Side-chain substitutions in a minibinder against a Lysinibacillus NERD domain-containing protein

Target sequence: MFVKQREKSFKQLVLEALDRRLPKNHTRYEYFQEMLRRVRAGYAGEQHVDKVWQEINLQQPYVLLHDVEFQSMYQMDTLFLTQNFVLVIEIKNMVGRVEYMKEKHQFIRIHADGKVEGFRNPFDQVKRHARFLSKFLNERGYVMPIKYLVVAANPNMVMSSSLCSQPILHVSGLGERIERLLKQHQTIYIDKEELSELCTYMLQHHEPSQWNFTISRNELRKGALCSHCSFAYVVSYTYGRWRCTHCHKVDEQAFWHALQDYRLLIGEQISKAEFCVFFNMSSERAAYYLLKKLKFKAVGQNKNRKYIIRAK

Starting binder sequence: GSSGGDSLEALRQAAMLAIRVFGEHPYRLIQIIDSSDPNDEEIIEALRKIARVARTLLRVLEAMR

Modelled complex:
Amino acid sequence: MFVKQREKSFKQLVLEALDRRLPKNHTRYEYFQEMLRRVRAGYAGEQHVDKVWQEINLQQPYVLLHDVEFQSMYQMDTLFLTQNFVLVIEIKNMVGRVEYMKEKHQFIRIHADGKVEGFRNPFDQVKRHARFLSKFLNERGYVMPIKYLVVAANPNMVMSSSLCSQPILHVSGLGERIERLLKQHQTIYIDKEELSELCTYMLQHHEPSQWNFTISRNELRKGALCSHCSFAYVVSYTYGRWRCTHCHKVDEQAFWHALQDYRLLIGEQISKAEFCVFFNMSSERAAYYLLKKLKFKAVGQNKNRKYIIRAK
Amino acid sequence: GSSGGDSLEALRQAAMLAIRVFGEHPYRLIQIIDSSDPNDEEIIEALRKIARVARTLLRVLEAMR
Repeated sequence: MFVKQREKSFKQLVLEALDRRLPKNHTRYEYFQEMLRRVRAGYAGEQHVDKVWQEINLQQPYVLLHDVEFQSMYQMDTLFLTQNFVLVIEIKNMVGRVEYMKEKHQFIRIHADGKVEGFRNPFDQVKRHARFLSKFLNERGYVMPIKYLVVAANPNMVMSSSLCSQPILHVSGLGERIERLLKQHQTIYIDKEELSELCTYMLQHHEPSQWNFTISRNELRKGALCSHCSFAYVVSYTYGRWRCTHCHKVDEQAFWHALQDYRLLIGEQISKAEFCVFFNMSSERAAYYLLKKLKFKAVGQNKNRKYIIRAK
Repeated sequence: GSSGGDSLEALRQAAMLAIRVFGEHPYRLIQIIDSSDPNDEEIIEALRKIARVARTLLRVLEAMR
């Protein structure tokens, strides 16, 4: 058994860094805030569904791949691999009454206030993913059934009768549905070794899409930011400690988190001079000491020397 | 679909893939090996693909007996 755990996407990490670093008067501040709200809601729904797997009694070999993406274009919320089938799961976390007009490939959501909103058809999306996986598997000589399912993570997503015949259910029914699929599909198409090899191959081909958020370093707040003050105030390096200029608490983690913000928003390599600018430090000697203490790998020599910021 | 429908579809796909990879190319794979670097990962993966398809065909056929 192998589980690829769900982690925050690059996009979510960047949006969370922008929440800390983009001034509130920036012209696109509200744009990024709305995007962050939607991404966080999606992630929360996905985490909620993920917990169901802890409750399922699986007595056979399997692989779970949460948040896997192929060719930077086919992102899948969950893949469940067995010796008997592959299951593609699309997770939706929304509220309101959902209706499906099959001939028009249209999903709509009717909000509590009566507003009507169209949205992307999750059945077309998951079918597209299944077709891709069939080709992807066949390219390596794997032939096995590919099944798909849409899971509603929010109990307040009310499904109209137009959805009765569709492969969609609330998360509360997922465990029983998985158990039923396993009972109904017992033919072995691949052995345990082939399942393990397929898992390794899929992980090697996990290729997250890039995201161009188009914010320059000059638009970002500088410095280590105090988590105790909701990132409103700078944490300064004085007397060998990182201390907030407002609440006066020591926050040594603010320095590390600021380097992660730099890595996400600006670049994976940082020079001593760039460090000084970003942290508002006048002493390159102090910057060198701090960078050396982190033990990052260095590349280049002399004035071209940069340090590779380690991901967390 | 149903378990019976899944097995028949998989058998058809596996047979078609075997014909394409193994039946169309047996002498060509030998010619490629003879003319190519024996450490070529592409050739090794082609042979692994043939083996996987053959194993799947046998499993499905035996399950239907």

The site spans target residues N138 to P145 and K183 to E197, where loops bearing nonpolar and aromatic side chains adjoin helices rich in charged ones. The 65-residue binder has an N-terminal loop and two helices, and initially has no reliably modelled binding position. Residues numbered above 65 belong to the target. All structures and changes in binding are computed, not measured.

If the binder undergoes S3K+S7T, both in its N-terminal loop, the complex is predicted to form about as readily as before. K3 finds no lasting partner, and T7 only grazes target T187 and Y189. The starting sequence remains the current lead.

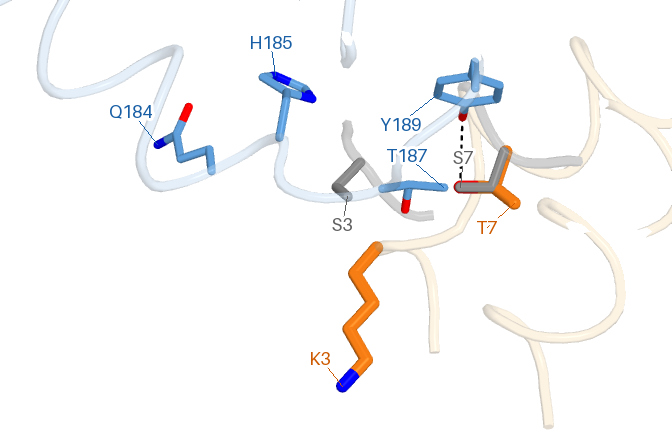
S3K+S7T with target Q184, H185, T187 and Y189, showing old side chains in gray, new ones in orange and target residues in blue. Dashes in these pictures mark polar contacts in a single prediction; some don't hold up in repeat predictions, and the text doesn't count them.

In the model, S2D+A63H appears neutral for binding. H63, in helix 2, rests against target T187 and hydrogen-bonds to it, while D2 in the loop has no consistent contact. The pair is not retained.

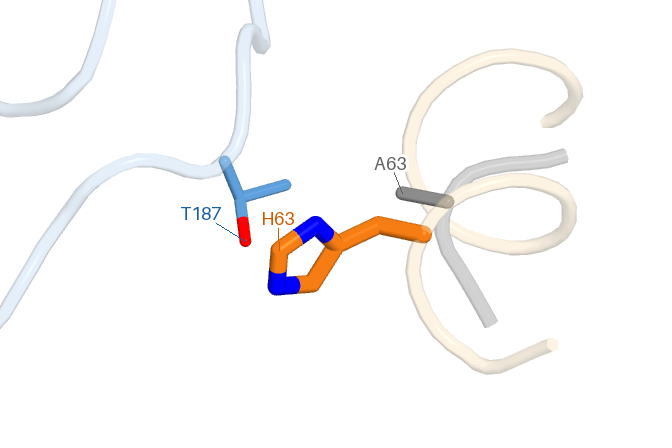
A63H with target T187.

The predicted affinity conferred by S2D+K49E trails that of the current lead. K49E reverses a charge on helix 2, but neither sequence docks convincingly, so contacts cannot explain the decline.

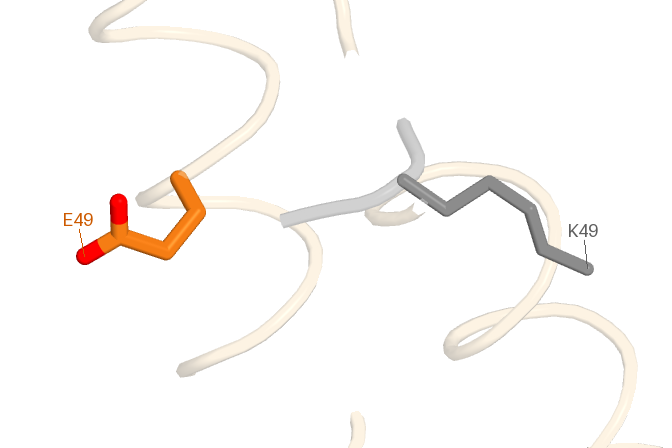
K49E, with the old binder overlaid on the new pose and no target residue near enough to draw.

The binder bearing D6E+A18I outperforms the current lead in predicted binding and replaces it. The complex now has a defined arrangement, in which E6 lies against target P145, forms a salt bridge with K147 and hydrogen-bonds to H185. I18, in helix 1, has no persistent contact. Glutamate's extra methylene may bring the carboxylate within reach of its partners, although neither substitution is tested alone.

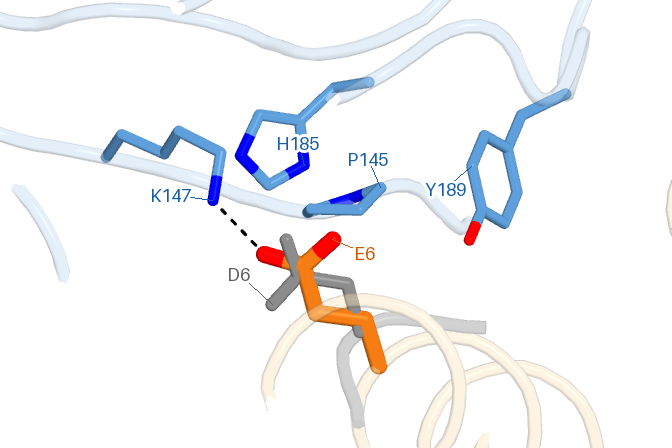
D6E with target P145, K147, H185 and Y189.

For R55K+R59W in helix 2, predicted binding moves sharply downward. In the current lead, R55 forms a salt bridge with target E194. R59 pairs with D191 and E194, hydrogen-bonds to the Y189 backbone and lies along I188, I190 and D191. The variant has no dependable docking position. Tryptophan cannot supply those salt bridges, a plausible cause, but the shorter K55 may also contribute.

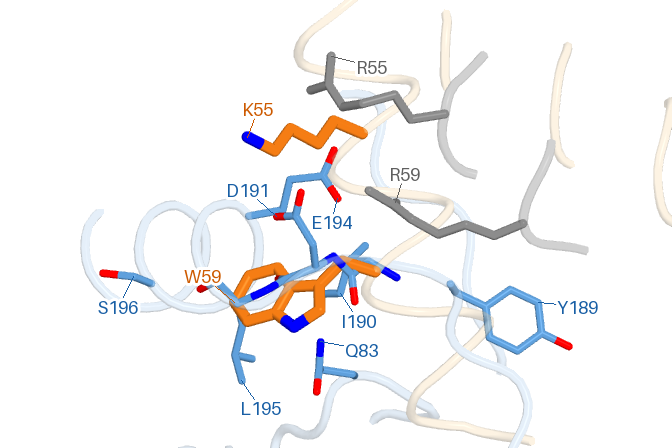
R55K+R59W overlaid on the earlier pose, with target Q83, Y189, I190, D191, K192, E194, L195 and S196.

Introduced into the current lead, A14D+K49F produces a predicted gain in binding and is carried forward. On helix 1, A14 touches target V143, whereas D14 sits against Y189 and hydrogen-bonds to it. On helix 2, F49 keeps the lysine's packing against E139, R140 and G141 but gives up its hydrogen bond to the E139 backbone. The binder also shifts: E6 leaves P145 and K147 to nestle against H185 and hydrogen-bond to T187, L11 meets T187, and A10 loses Y189. The new bond to tyrosine and the removal of a positive charge beside R140 could each help.

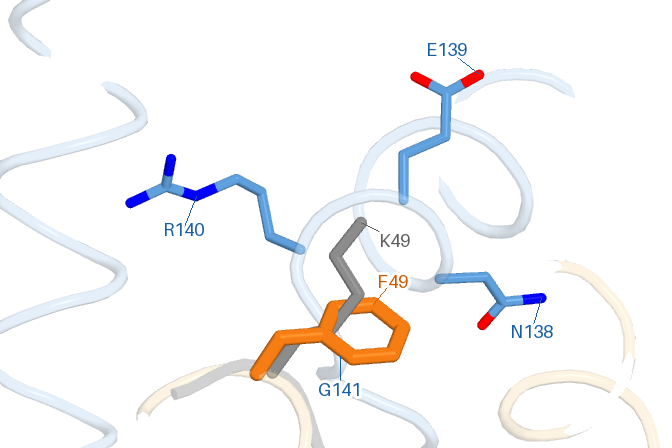
K49F with target N138, E139, R140 and G141.

If the binder undergoes L17W, the complex is expected to form far less readily. L17, on helix 1, makes a nonpolar contact with target V143, and with tryptophan the model no longer settles on a binding position. The indole is probably too bulky for this spot.

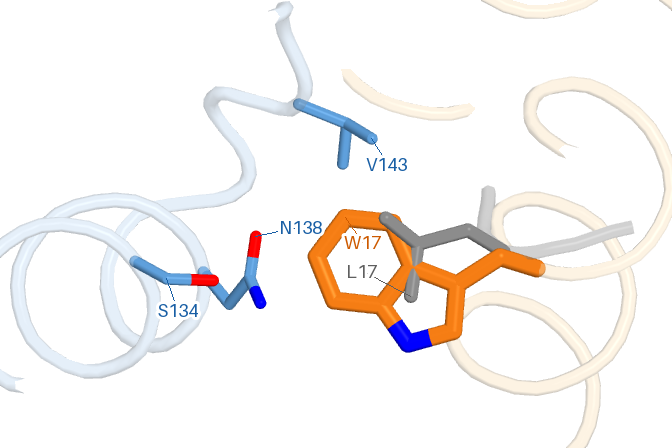
L17W with target S134, N138 and V143.

By prediction, E6H+L11T appears to compromise binding. The current lead's E6 hydrogen-bonds to target H185 and T187, and L11 on helix 1 leans on T187. Neither replacement holds a lasting contact, so this end of the binder seems to lose its attachment.

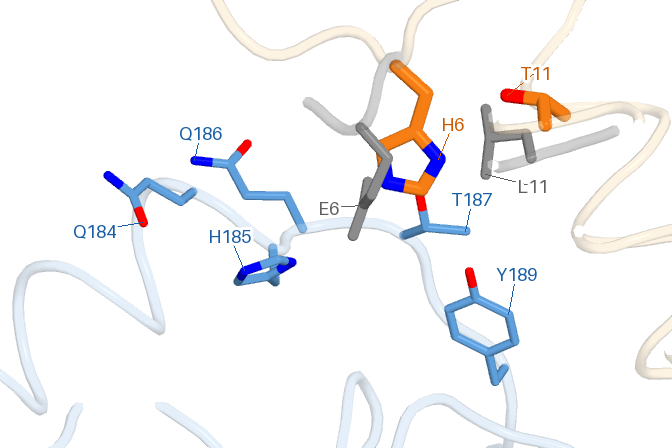
E6H+L11T with target Q184, H185, Q186, T187 and Y189.

The computed affinity conferred by L17F+A63V falls far short of the current lead's. L17 contacts target V143 and A63 only brushes T187, while the variant cannot be placed reliably. The result fits the idea that an aromatic ring crowds position 17, although a contribution from V63 cannot be excluded.

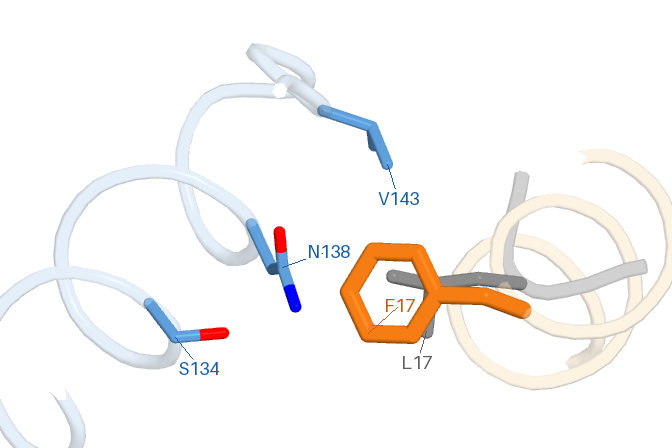
L17F overlaid on the earlier pose, with target S134, N138 and V143.

The binder bearing R55Q underperforms the current lead in predicted binding. The salt bridge to target E194 gives way to a glancing contact from the neutral glutamine. Binder E45 also loses its salt bridge to R140, and R59 its packing against D191, while E6 gains a hydrogen bond to the T187 backbone. Arginine's charge and reach seem to help seat helix 2.

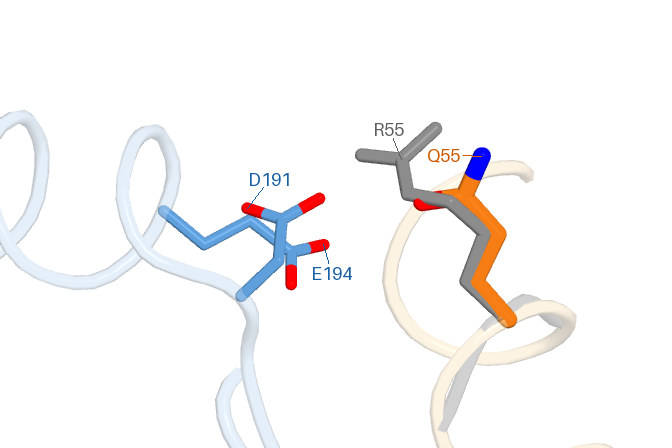
R55Q with target D191 and E194.

For E6Y+E45Q, the predicted direction of binding is steeply downward. The substitutions remove the carboxylate that hydrogen-bonds to target H185 and T187 and the one on helix 2 that pairs with R140. No credible docking remains, and either loss could be responsible.

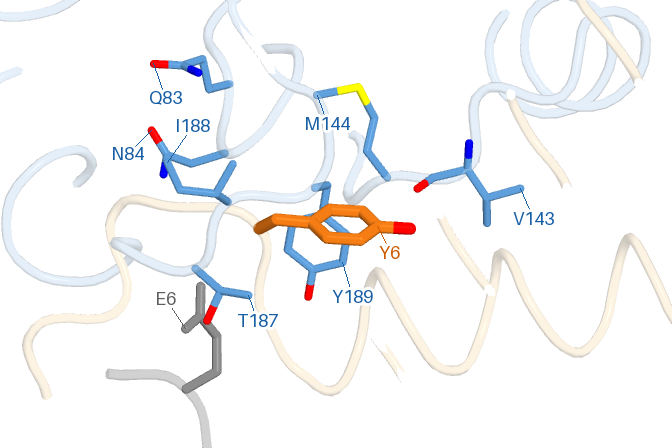
E6Y overlaid on the earlier pose, with target Q83, N84, V143, M144, T187, I188 and Y189.

Introduced alone into the current lead, E6L produces a large predicted loss in binding. Leucine's side chain cannot reproduce the hydrogen bonds to target H185 and T187, and the complex loses its defined arrangement. Together with the histidine and tyrosine variants, this suggests that position 6 needs glutamate's flexible carboxylate.

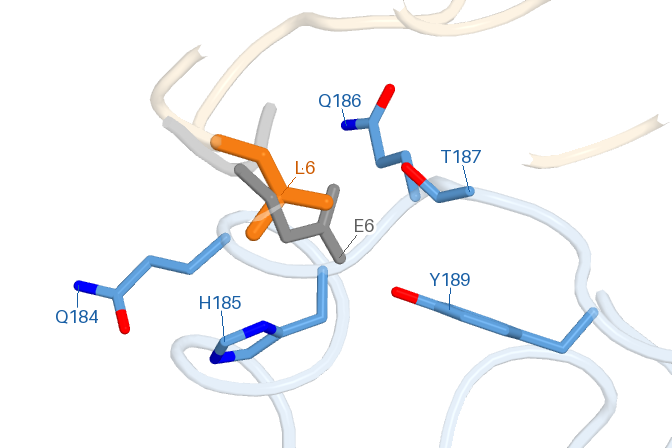
E6L with target Q184, H185, Q186, T187 and Y189.

If the binder undergoes P26A, the complex is predicted to form much more readily, and this design becomes the current lead. Neither proline nor alanine at this helix 1 position has a steady target contact. However, neighboring H25 now hydrogen-bonds to the target N138 backbone and lies against E139 and G141. F49 gives up E139 and G141, and a close approach between the like charges of binder R52 and target R140 disappears. Removing the proline ring may relax the local backbone enough for H25 to reach the target.

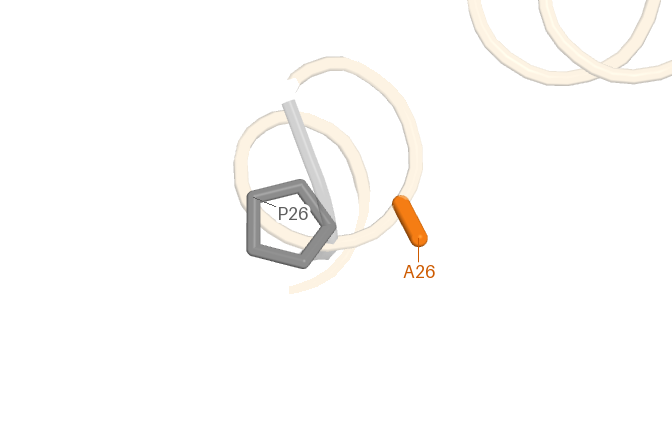
P26A, with no target residue near enough to draw.

In the model, E6R+R52F appears to compromise binding severely, leaving no well-defined complex. Arginine reverses the charge of E6, which contacts target H185 and T187. R52, on helix 2, hydrogen-bonds to Y142 and the R140 backbone, forms a salt bridge with E197, and lies against G141, Y142 and E194. Phenylalanine can make none of those polar interactions, but the two effects cannot be separated.

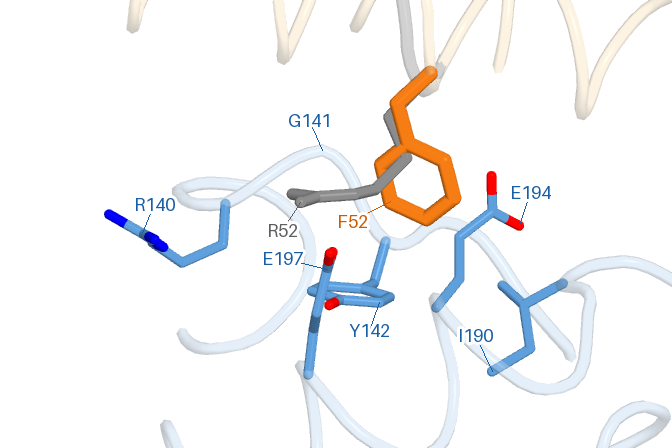
R52F with target R140, G141, Y142, I190, E194 and E197.

The best design overall carries D6E+A14D+A18I+P26A+K49F. It has a confidently modelled interface and far better predicted binding than the start.

Final binder sequence: GSSGGESLEALRQDAMLIIRVFGEHAYRLIQIIDSSDPNDEEIIEALRFIARVARTLLRVLEAMR

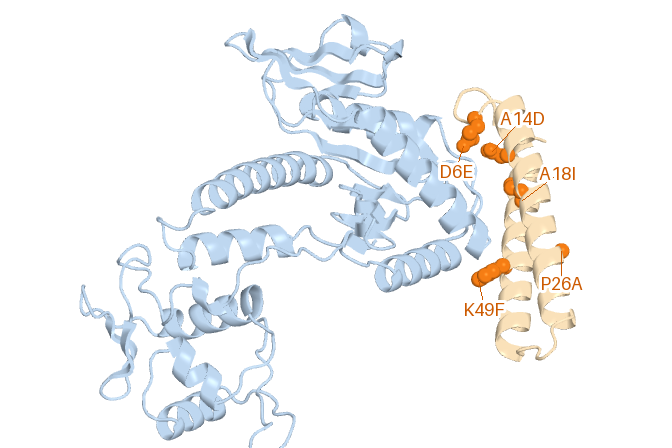
The whole final complex, with the target in pale blue, the binder in pale orange and side chains that differ from the start as orange spheres.

The predictions favor binder arginines at 52, 55 and 59 facing target D191, E194 and E197, and glutamates at 6, beside H185 and T187, and at 45, opposite R140. Of these positions, only 6 and 55 are tested singly. Aliphatic L17, I18 and V21 cover target V143, and L11 rests on T187. Binder D14, T56 and V60 surround Y189 with hydrogen bonds and packing, while F49 lies against R140. Alanine is preferred to proline at 26, apparently letting H25 engage the N138 backbone. The predictions argue against aromatic rings at 17, replacing E6, and removing the charges along helix 2 that pair with the target.